# Mutating a minibinder against a Burkholderia ankyrin repeat protein

The binder covered a mostly helical surface on an ankyrin repeat domain-containing protein from Burkholderia contaminans. Together with adjoining loops, the helices presented a mix of nonpolar, polar and charged side chains.

Target sequence: MNDNQTELNLNLLKAAEDGDVEAVKKSISEGADVRVANDIALRMASLHGNFQACDHLVYLGCDPQVVVDDKNIKEENKQWAVDFVNKRNFANKLTNDLAEPSSKAERLLSTINEDAEAPVKQSRSTRQKI

Starting design, an 84-residue minibinder: QIKIDLKGLSKKEKKLLSTELLEMIYEFAIYKRDYKESGKFNEKAFEKLMKKAEKKYKKIKKNNKKVADAFRDYMIKLFKKFLQ

Predicted complex (target, then binder):
Amino acid sequence: MNDNQTELNLNLLKAAEDGDVEAVKKSISEGADVRVANDIALRMASLHGNFQACDHLVYLGCDPQVVVDDKNIKEENKQWAVDFVNKRNFANKLTNDLAEPSSKAERLLSTINEDAEAPVKQSRSTRQKI
Amino acid sequence: QIKIDLKGLSKKEKKLLSTELLEMIYEFAIYKRDYKESGKFNEKAFEKLMKKAEKKYKKIKKNNKKVADAFRDYMIKLFKKFLQ
Repeated sequence: MNDNQTELNLNLLKAAEDGDVEAVKKSISEGADVRVANDIALRMASLHGNFQACDHLVYLGCDPQVVVDDKNIKEENKQWAVDFVNKRNFANKLTNDLAEPSSKAERLLSTINEDAEAPVKQSRSTRQKI
Repeated sequence: QIKIDLKGLSKKEKKLLSTELLEMIYEFAIYKRDYKESGKFNEKAFEKLMKKAEKKYKKIKKNNKKVADAFRDYMIKLFKKFLQ
């Protein structure tokens, strides 16, 4: 990381406060830490309802859970994050059900059809001999 | 716009300064939002914000006077600019 990261992180936070997505991109491309101080840029953008900046910060790796957990952000400005986390949790549960053979997984397979023969990366064991 | 003098700070010290300043700027943004919505200068809330900054300054100063001084100088400029 470059030695002026303190100034770049301050610039990132100001850009998030202003909702200036291009300045967000610029500060990060120059070396700002997108995750600094518990994703403070995402929390700042959400605090001000700058949802385009929120979307970009999440794309860059910030976690919407920090917005859900921030008591200072008004409900109207955090609903996007609540929805995001709920959708993510549901998707994770569905993926786990599909990975384990069960009657639920079998029913879902009959309707979804996902033919991912994942590039094998191993697991164990008896499978290797076959 | 507020310039910060990082001369003589180690990497670890710069990281500490960054985190403490970012947290205070976020607290200040909450205050500014409430000020904008009410249309009134809330003296009590501003004093509470200044006390939070003072508490951070004293905590940092215990172990790192250089970082504490840089933090204080930045916060003074930030608050002064708002009060003009």

Each reported effect rests on a predicted interface, so structures and outcomes alike were computed, not measured.

At the start, most contacts came from the binder's first helix. It lay across the target's nonpolar L10, L13, I40, M44 and L47 and reached its charged E17, D70 and K74. Each mutant was made from the best design so far.

## 1. S18T

In the S18T mutant, the binder's predicted hold on the target was stronger. In the first helix, serine had rested against target T6 and hydrogen-bonded to target N9. Threonine reversed those roles, and a backbone hydrogen bond between binder K14 and target T6 disappeared. Threonine keeps the hydroxyl and adds a methyl group, which may have given a closer fit. S18T was carried forward.

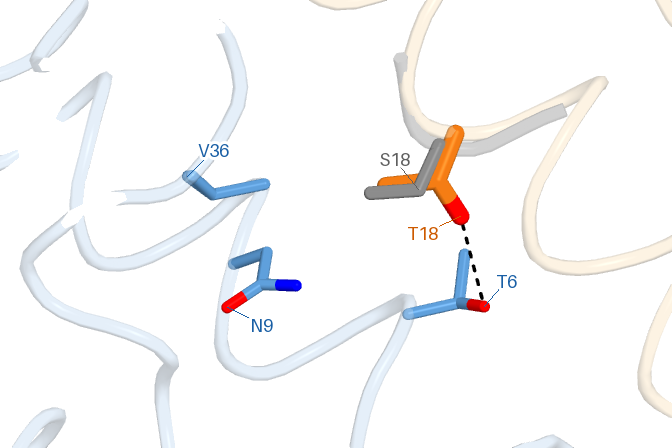
S18T is shown with target T6, N9 and V36, with the old side chain gray, the new one orange and target residues blue. Dashes in these pictures mark polar contacts in a single prediction; the text follows the consensus of the predictions, so the two can differ.

## 2. K14R, I30D and E37Q

The model indicated that K14R, I30D and E37Q together greatly weakened the interface. Along the first helix, K14 had only grazed target D3 and T6, I30 had lain against target L47 and N72, and E37 had formed a salt bridge with target K74. The mutant could not be placed reliably. A charge beside a leucine and the loss of an ion pair were both plausible costs, but their effects could not be separated. None of the mutations was kept.

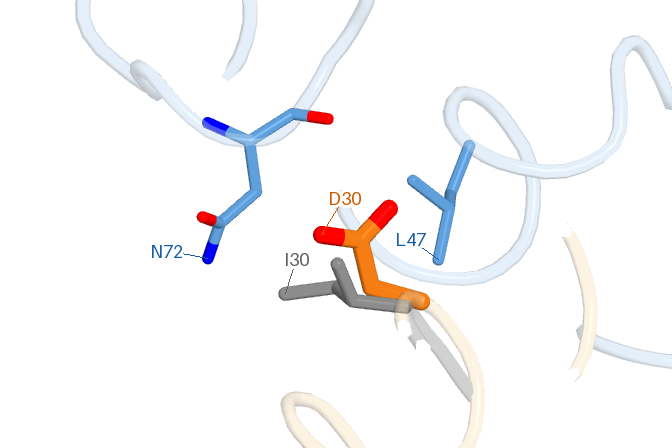
I30D is shown with target L47 and N72.

## 3. K7F

For K7F, predicted binding was about level with the best design so far. Neither lysine nor phenylalanine at this loop position made lasting contact with the target, so the ring apparently found nothing to grip. K7 stayed.

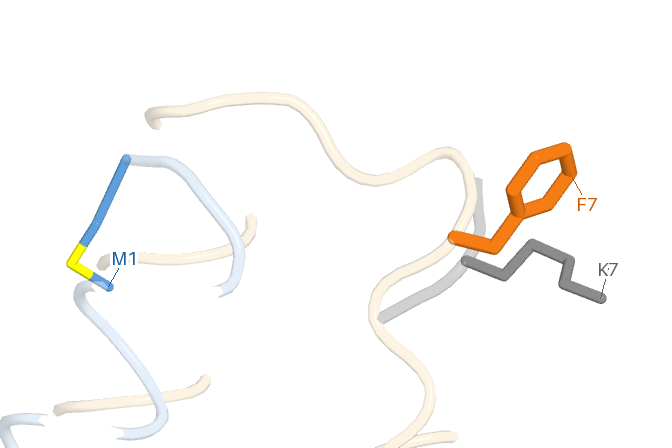
K7F is shown with target M1.

## 4. K32Y

The computed binding outlook for K32Y was negative. K32, in the first helix, had formed a salt bridge with target E17, whereas tyrosine found no consistent partner. Losing the positive charge opposite that carboxylate probably explained the decline, and lysine was retained.

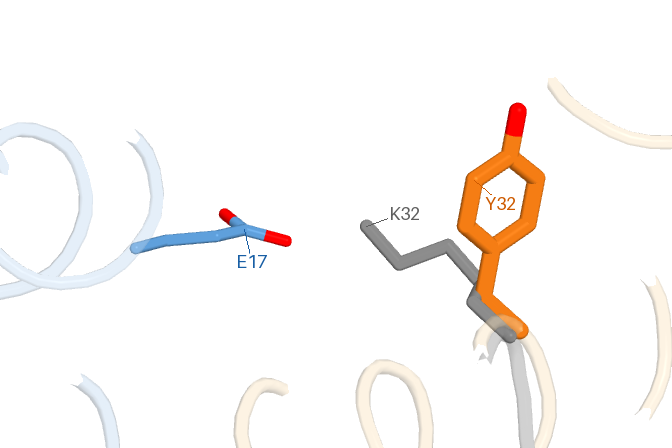
K32Y is shown with target E17.

## 5. T18Y

Modeling suggested that, with T18Y, the binder lost much of its affinity. Threonine had hydrogen-bonded to target T6 and touched target N9, but the mutant had no dependable binding arrangement. Since serine and threonine had both fitted, the aromatic ring was probably too bulky. T18 stayed.

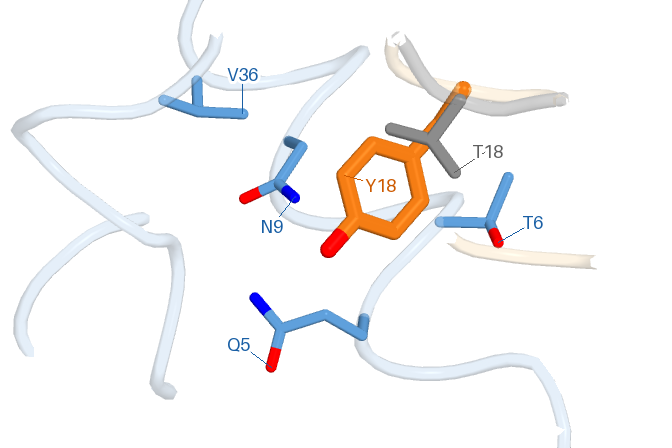
T18Y is shown with target Q5, T6, N9 and V36.

## 6. L22T

L22T brought a severe impairment of predicted binding. From the first helix, leucine had nestled among target N9, L10, L13, V36, A37 and I40. How the mutant would sit was uncertain, but a shorter, polar side chain was probably a poor match for this largely hydrophobic pocket. The mutation was dropped.

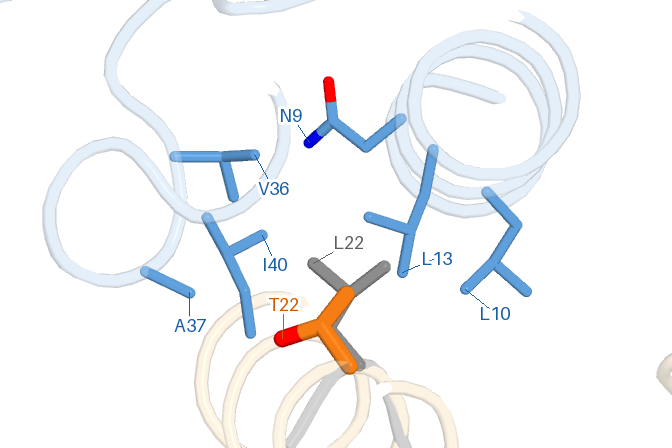
L22T is shown with target N9, L10, L13, V36, A37 and I40.

## 7. T19I

With T19I, the binder was predicted to hold the target more tightly. Neither residue at this first-helix position touched the target consistently, so the contacts did not explain the gain. T19I joined S18T in the best design so far.

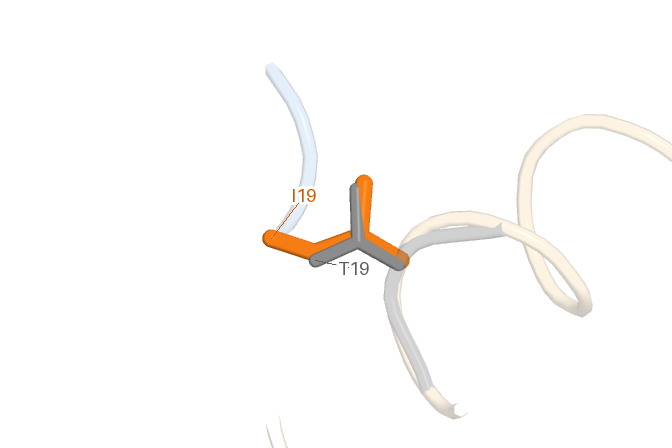
T19I is shown with no target residue near enough to draw.

## 8. L21V, I25P and I30V

According to the model, L21V, I25P and I30V together left the interface far weaker. In the first helix, L21 had lacked a regular target partner, I25 had touched target L13, and I30 had touched target L47 and N72. No trustworthy placement emerged for the mutant. Proline was a natural suspect because it interrupts a helix's backbone hydrogen bonds, although this mutant did not isolate it. All three were discarded.

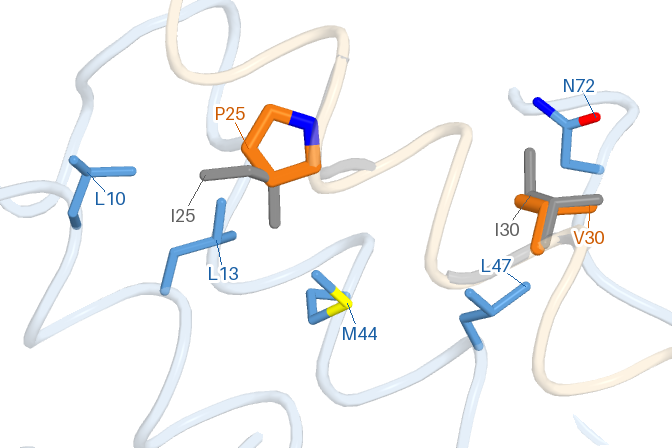
I30V and I25P are shown with target L10, L13, M44, L47 and N72.

## 9. I4V, F28L and R33I

For I4V, F28L and R33I together, the predicted result was a gain over the best design so far. Loop residue I4 had touched target E7 and L10, and valine kept only the latter contact. In the first helix, position 28 had no stable target contact before or after. R33 had hydrogen-bonded to the backbone of target N72, whereas isoleucine settled against target L47 and H48. That nonpolar packing may have helped, but no single mutation could be credited. All three were carried forward.

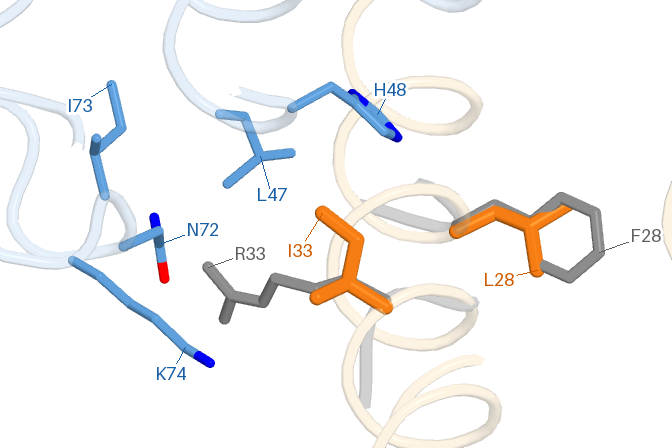
R33I and F28L are shown with target L47, H48, N72, I73 and K74.

## 10. I33Y

The predicted outlook for I33Y was weaker binding. Tyrosine leaned on target K74, giving up isoleucine's contacts with target L47 and H48. Elsewhere, binder V4 and T18 gained contacts with target E7 and N9 respectively, while binder K11 and K14 lost theirs with target M1. The ring may have been too large for the spot isoleucine occupied, and I33 stayed.

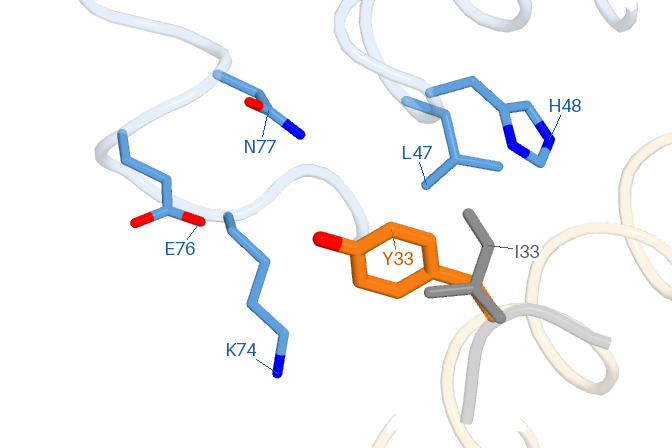
I33Y is shown with target L47, H48, K74, E76 and N77.

## 11. M50K

Modeling suggested that the binder gained affinity with M50K. Position 50, in the second helix, made no persistent target contact as either residue. Elsewhere, binder V4 gained packing and a backbone hydrogen bond with target E7, while binder L6 and K11 lost contact with target D3 and M1 respectively. The effect was presumably indirect, and its cause remained unclear. M50K was kept.

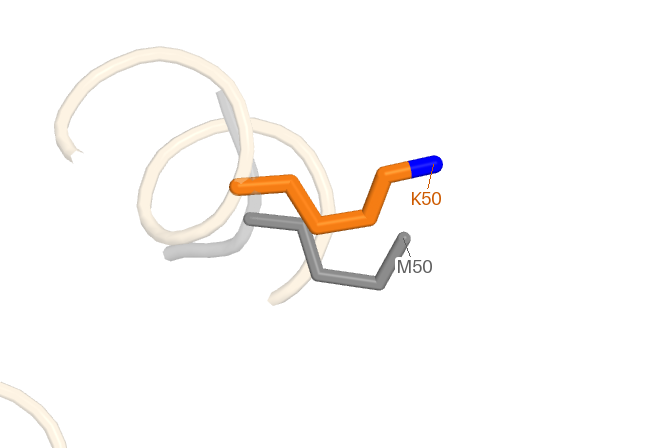
M50K is shown with no target residue near enough to draw.

## 12. L22D

L22D was followed by a sharp fall in predicted binding. Of leucine's pocket partners, aspartate reached only target L13 and I40. Binder I19 gained contact with target A37, and binder L21 and Y74 with target L10, while binder T18 lost its packing against target T6. A short, charged side chain probably underfilled the pocket and was costly to bury. L22 stayed.

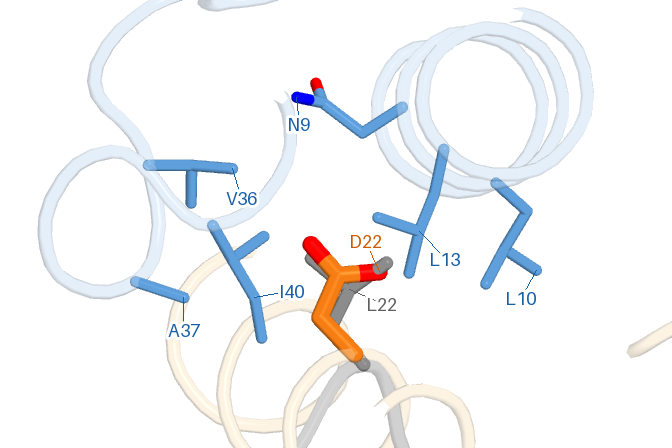
L22D is shown with target N9, L10, L13, V36, A37 and I40.

## 13. V4N, L22Q and I33L

In the mutant combining V4N, L22Q and I33L, the modelled hold on the target was far weaker. Asparagine lost valine's contacts with target E7 and L10. Glutamine hydrogen-bonded to the backbone of target N9 and still touched N9, L13 and I40, but no longer L10, V36 or A37. L33 preserved the contacts with target L47 and H48, and binder K14 gained a salt bridge with target D3. The two polar replacements seemed the likelier causes, though neither was isolated. The set was discarded.

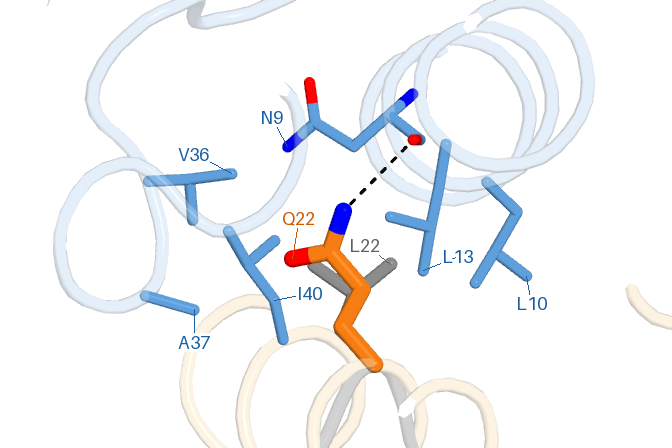
L22Q is shown with target N9, L10, L13, V36, A37 and I40.

## 14. L22V

The model indicated that L22V weakened the interface. Valine reached only target L13 and I40, and binder V4 lost its contacts with target E7. The loss was milder than with threonine or aspartate, suggesting that nonpolar character helped but leucine's length was needed to fill the pocket. Leucine was retained.

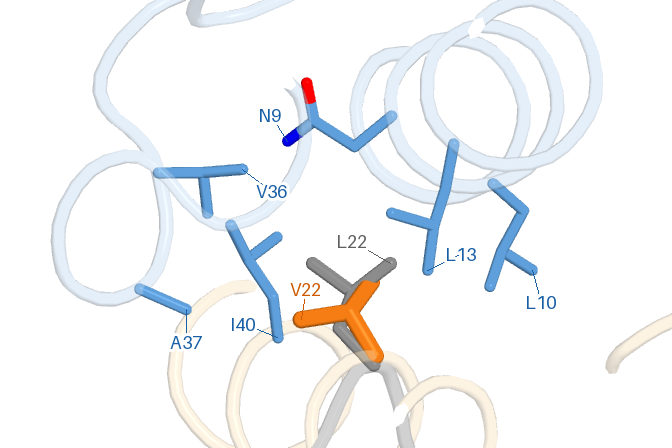
L22V is shown with target N9, L10, L13, V36, A37 and I40.

## 15. I30V

For I30V alone, computed binding roughly matched the best design so far. Valine kept isoleucine's contacts with target L47 and N72, so the extra carbon seemed dispensable. This pointed toward I25P or L21V as the source of the loss in mutant 8. I30V was not adopted.

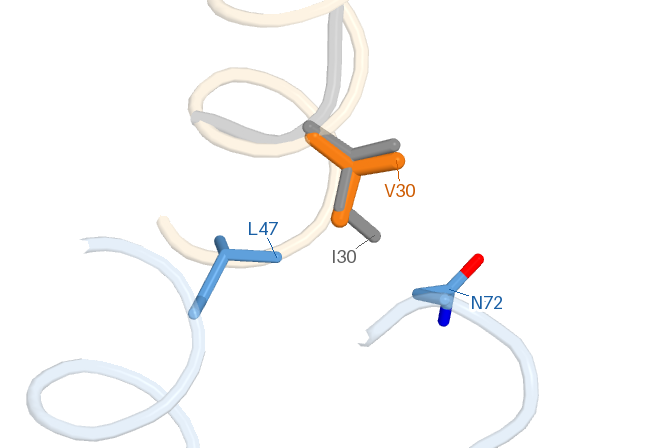
I30V is shown with target L47 and N72.

## 16. M24A

The predicted binding outlook for M24A was about neutral. Neither side chain at this first-helix position engaged the target steadily, which may explain the tolerance. Binder K14 gained a salt bridge with target D3 without evident benefit, and M24 stayed.

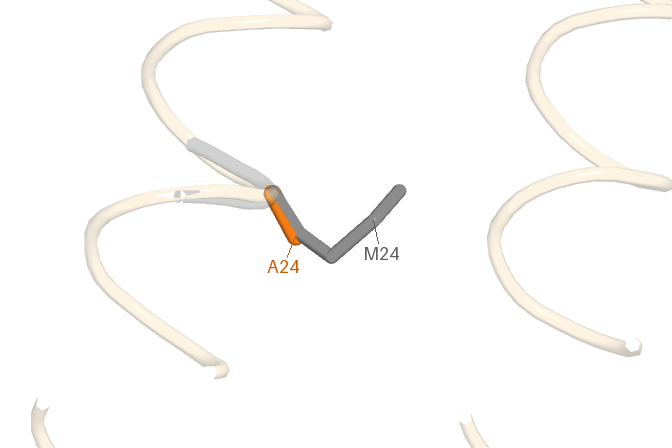
M24A is shown with no target residue near enough to draw.

## The final design

The best design overall was mutant 11, carrying I4V, S18T, T19I, F28L, R33I and M50K. Its predicted binding was far better than that of the starting design, and its interface was modelled with confidence.

Final sequence: QIKVDLKGLSKKEKKLLTIELLEMIYELAIYKIDYKESGKFNEKAFEKLKKKAEKKYKKIKKNNKKVADAFRDYMIKLFKKFLQ

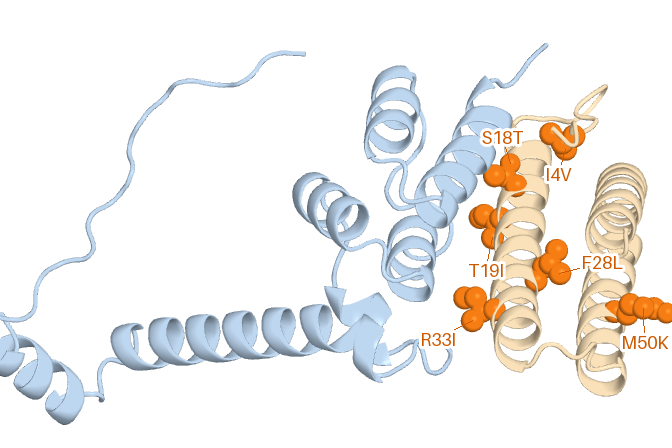
The whole final complex is shown with the target pale blue, the binder pale orange and side chains that differ from the start as orange spheres.

## What this target wants from a binder

The predictions favored a helix with a nonpolar face centered on binder L22, which filled the pocket around target L10, L13 and I40 better than any replacement tried. Binder I25, Y26 and A29 extended that face, with Y26 also hydrogen-bonding to target D70, though none was mutated alone. Aliphatic residues suited the area around target L47: isoleucine or valine at binder position 30, and isoleucine rather than tyrosine at 33.

Around this core, the predictions favored a small hydroxyl-bearing residue at binder position 18, preferably threonine, and lysine at 32 opposite target E17. The final design also paired binder E37 with target K74 and set binder V4 against target E7 and L10. Binder I19 and K50 were favored without lasting target contacts of their own.

The predictions argued against shorter, polar or charged residues at binder position 22, and against tyrosine at 18, 32 or 33. Proline within the helix and aspartate at position 30 also looked unfavorable, although that evidence came only from combined mutations.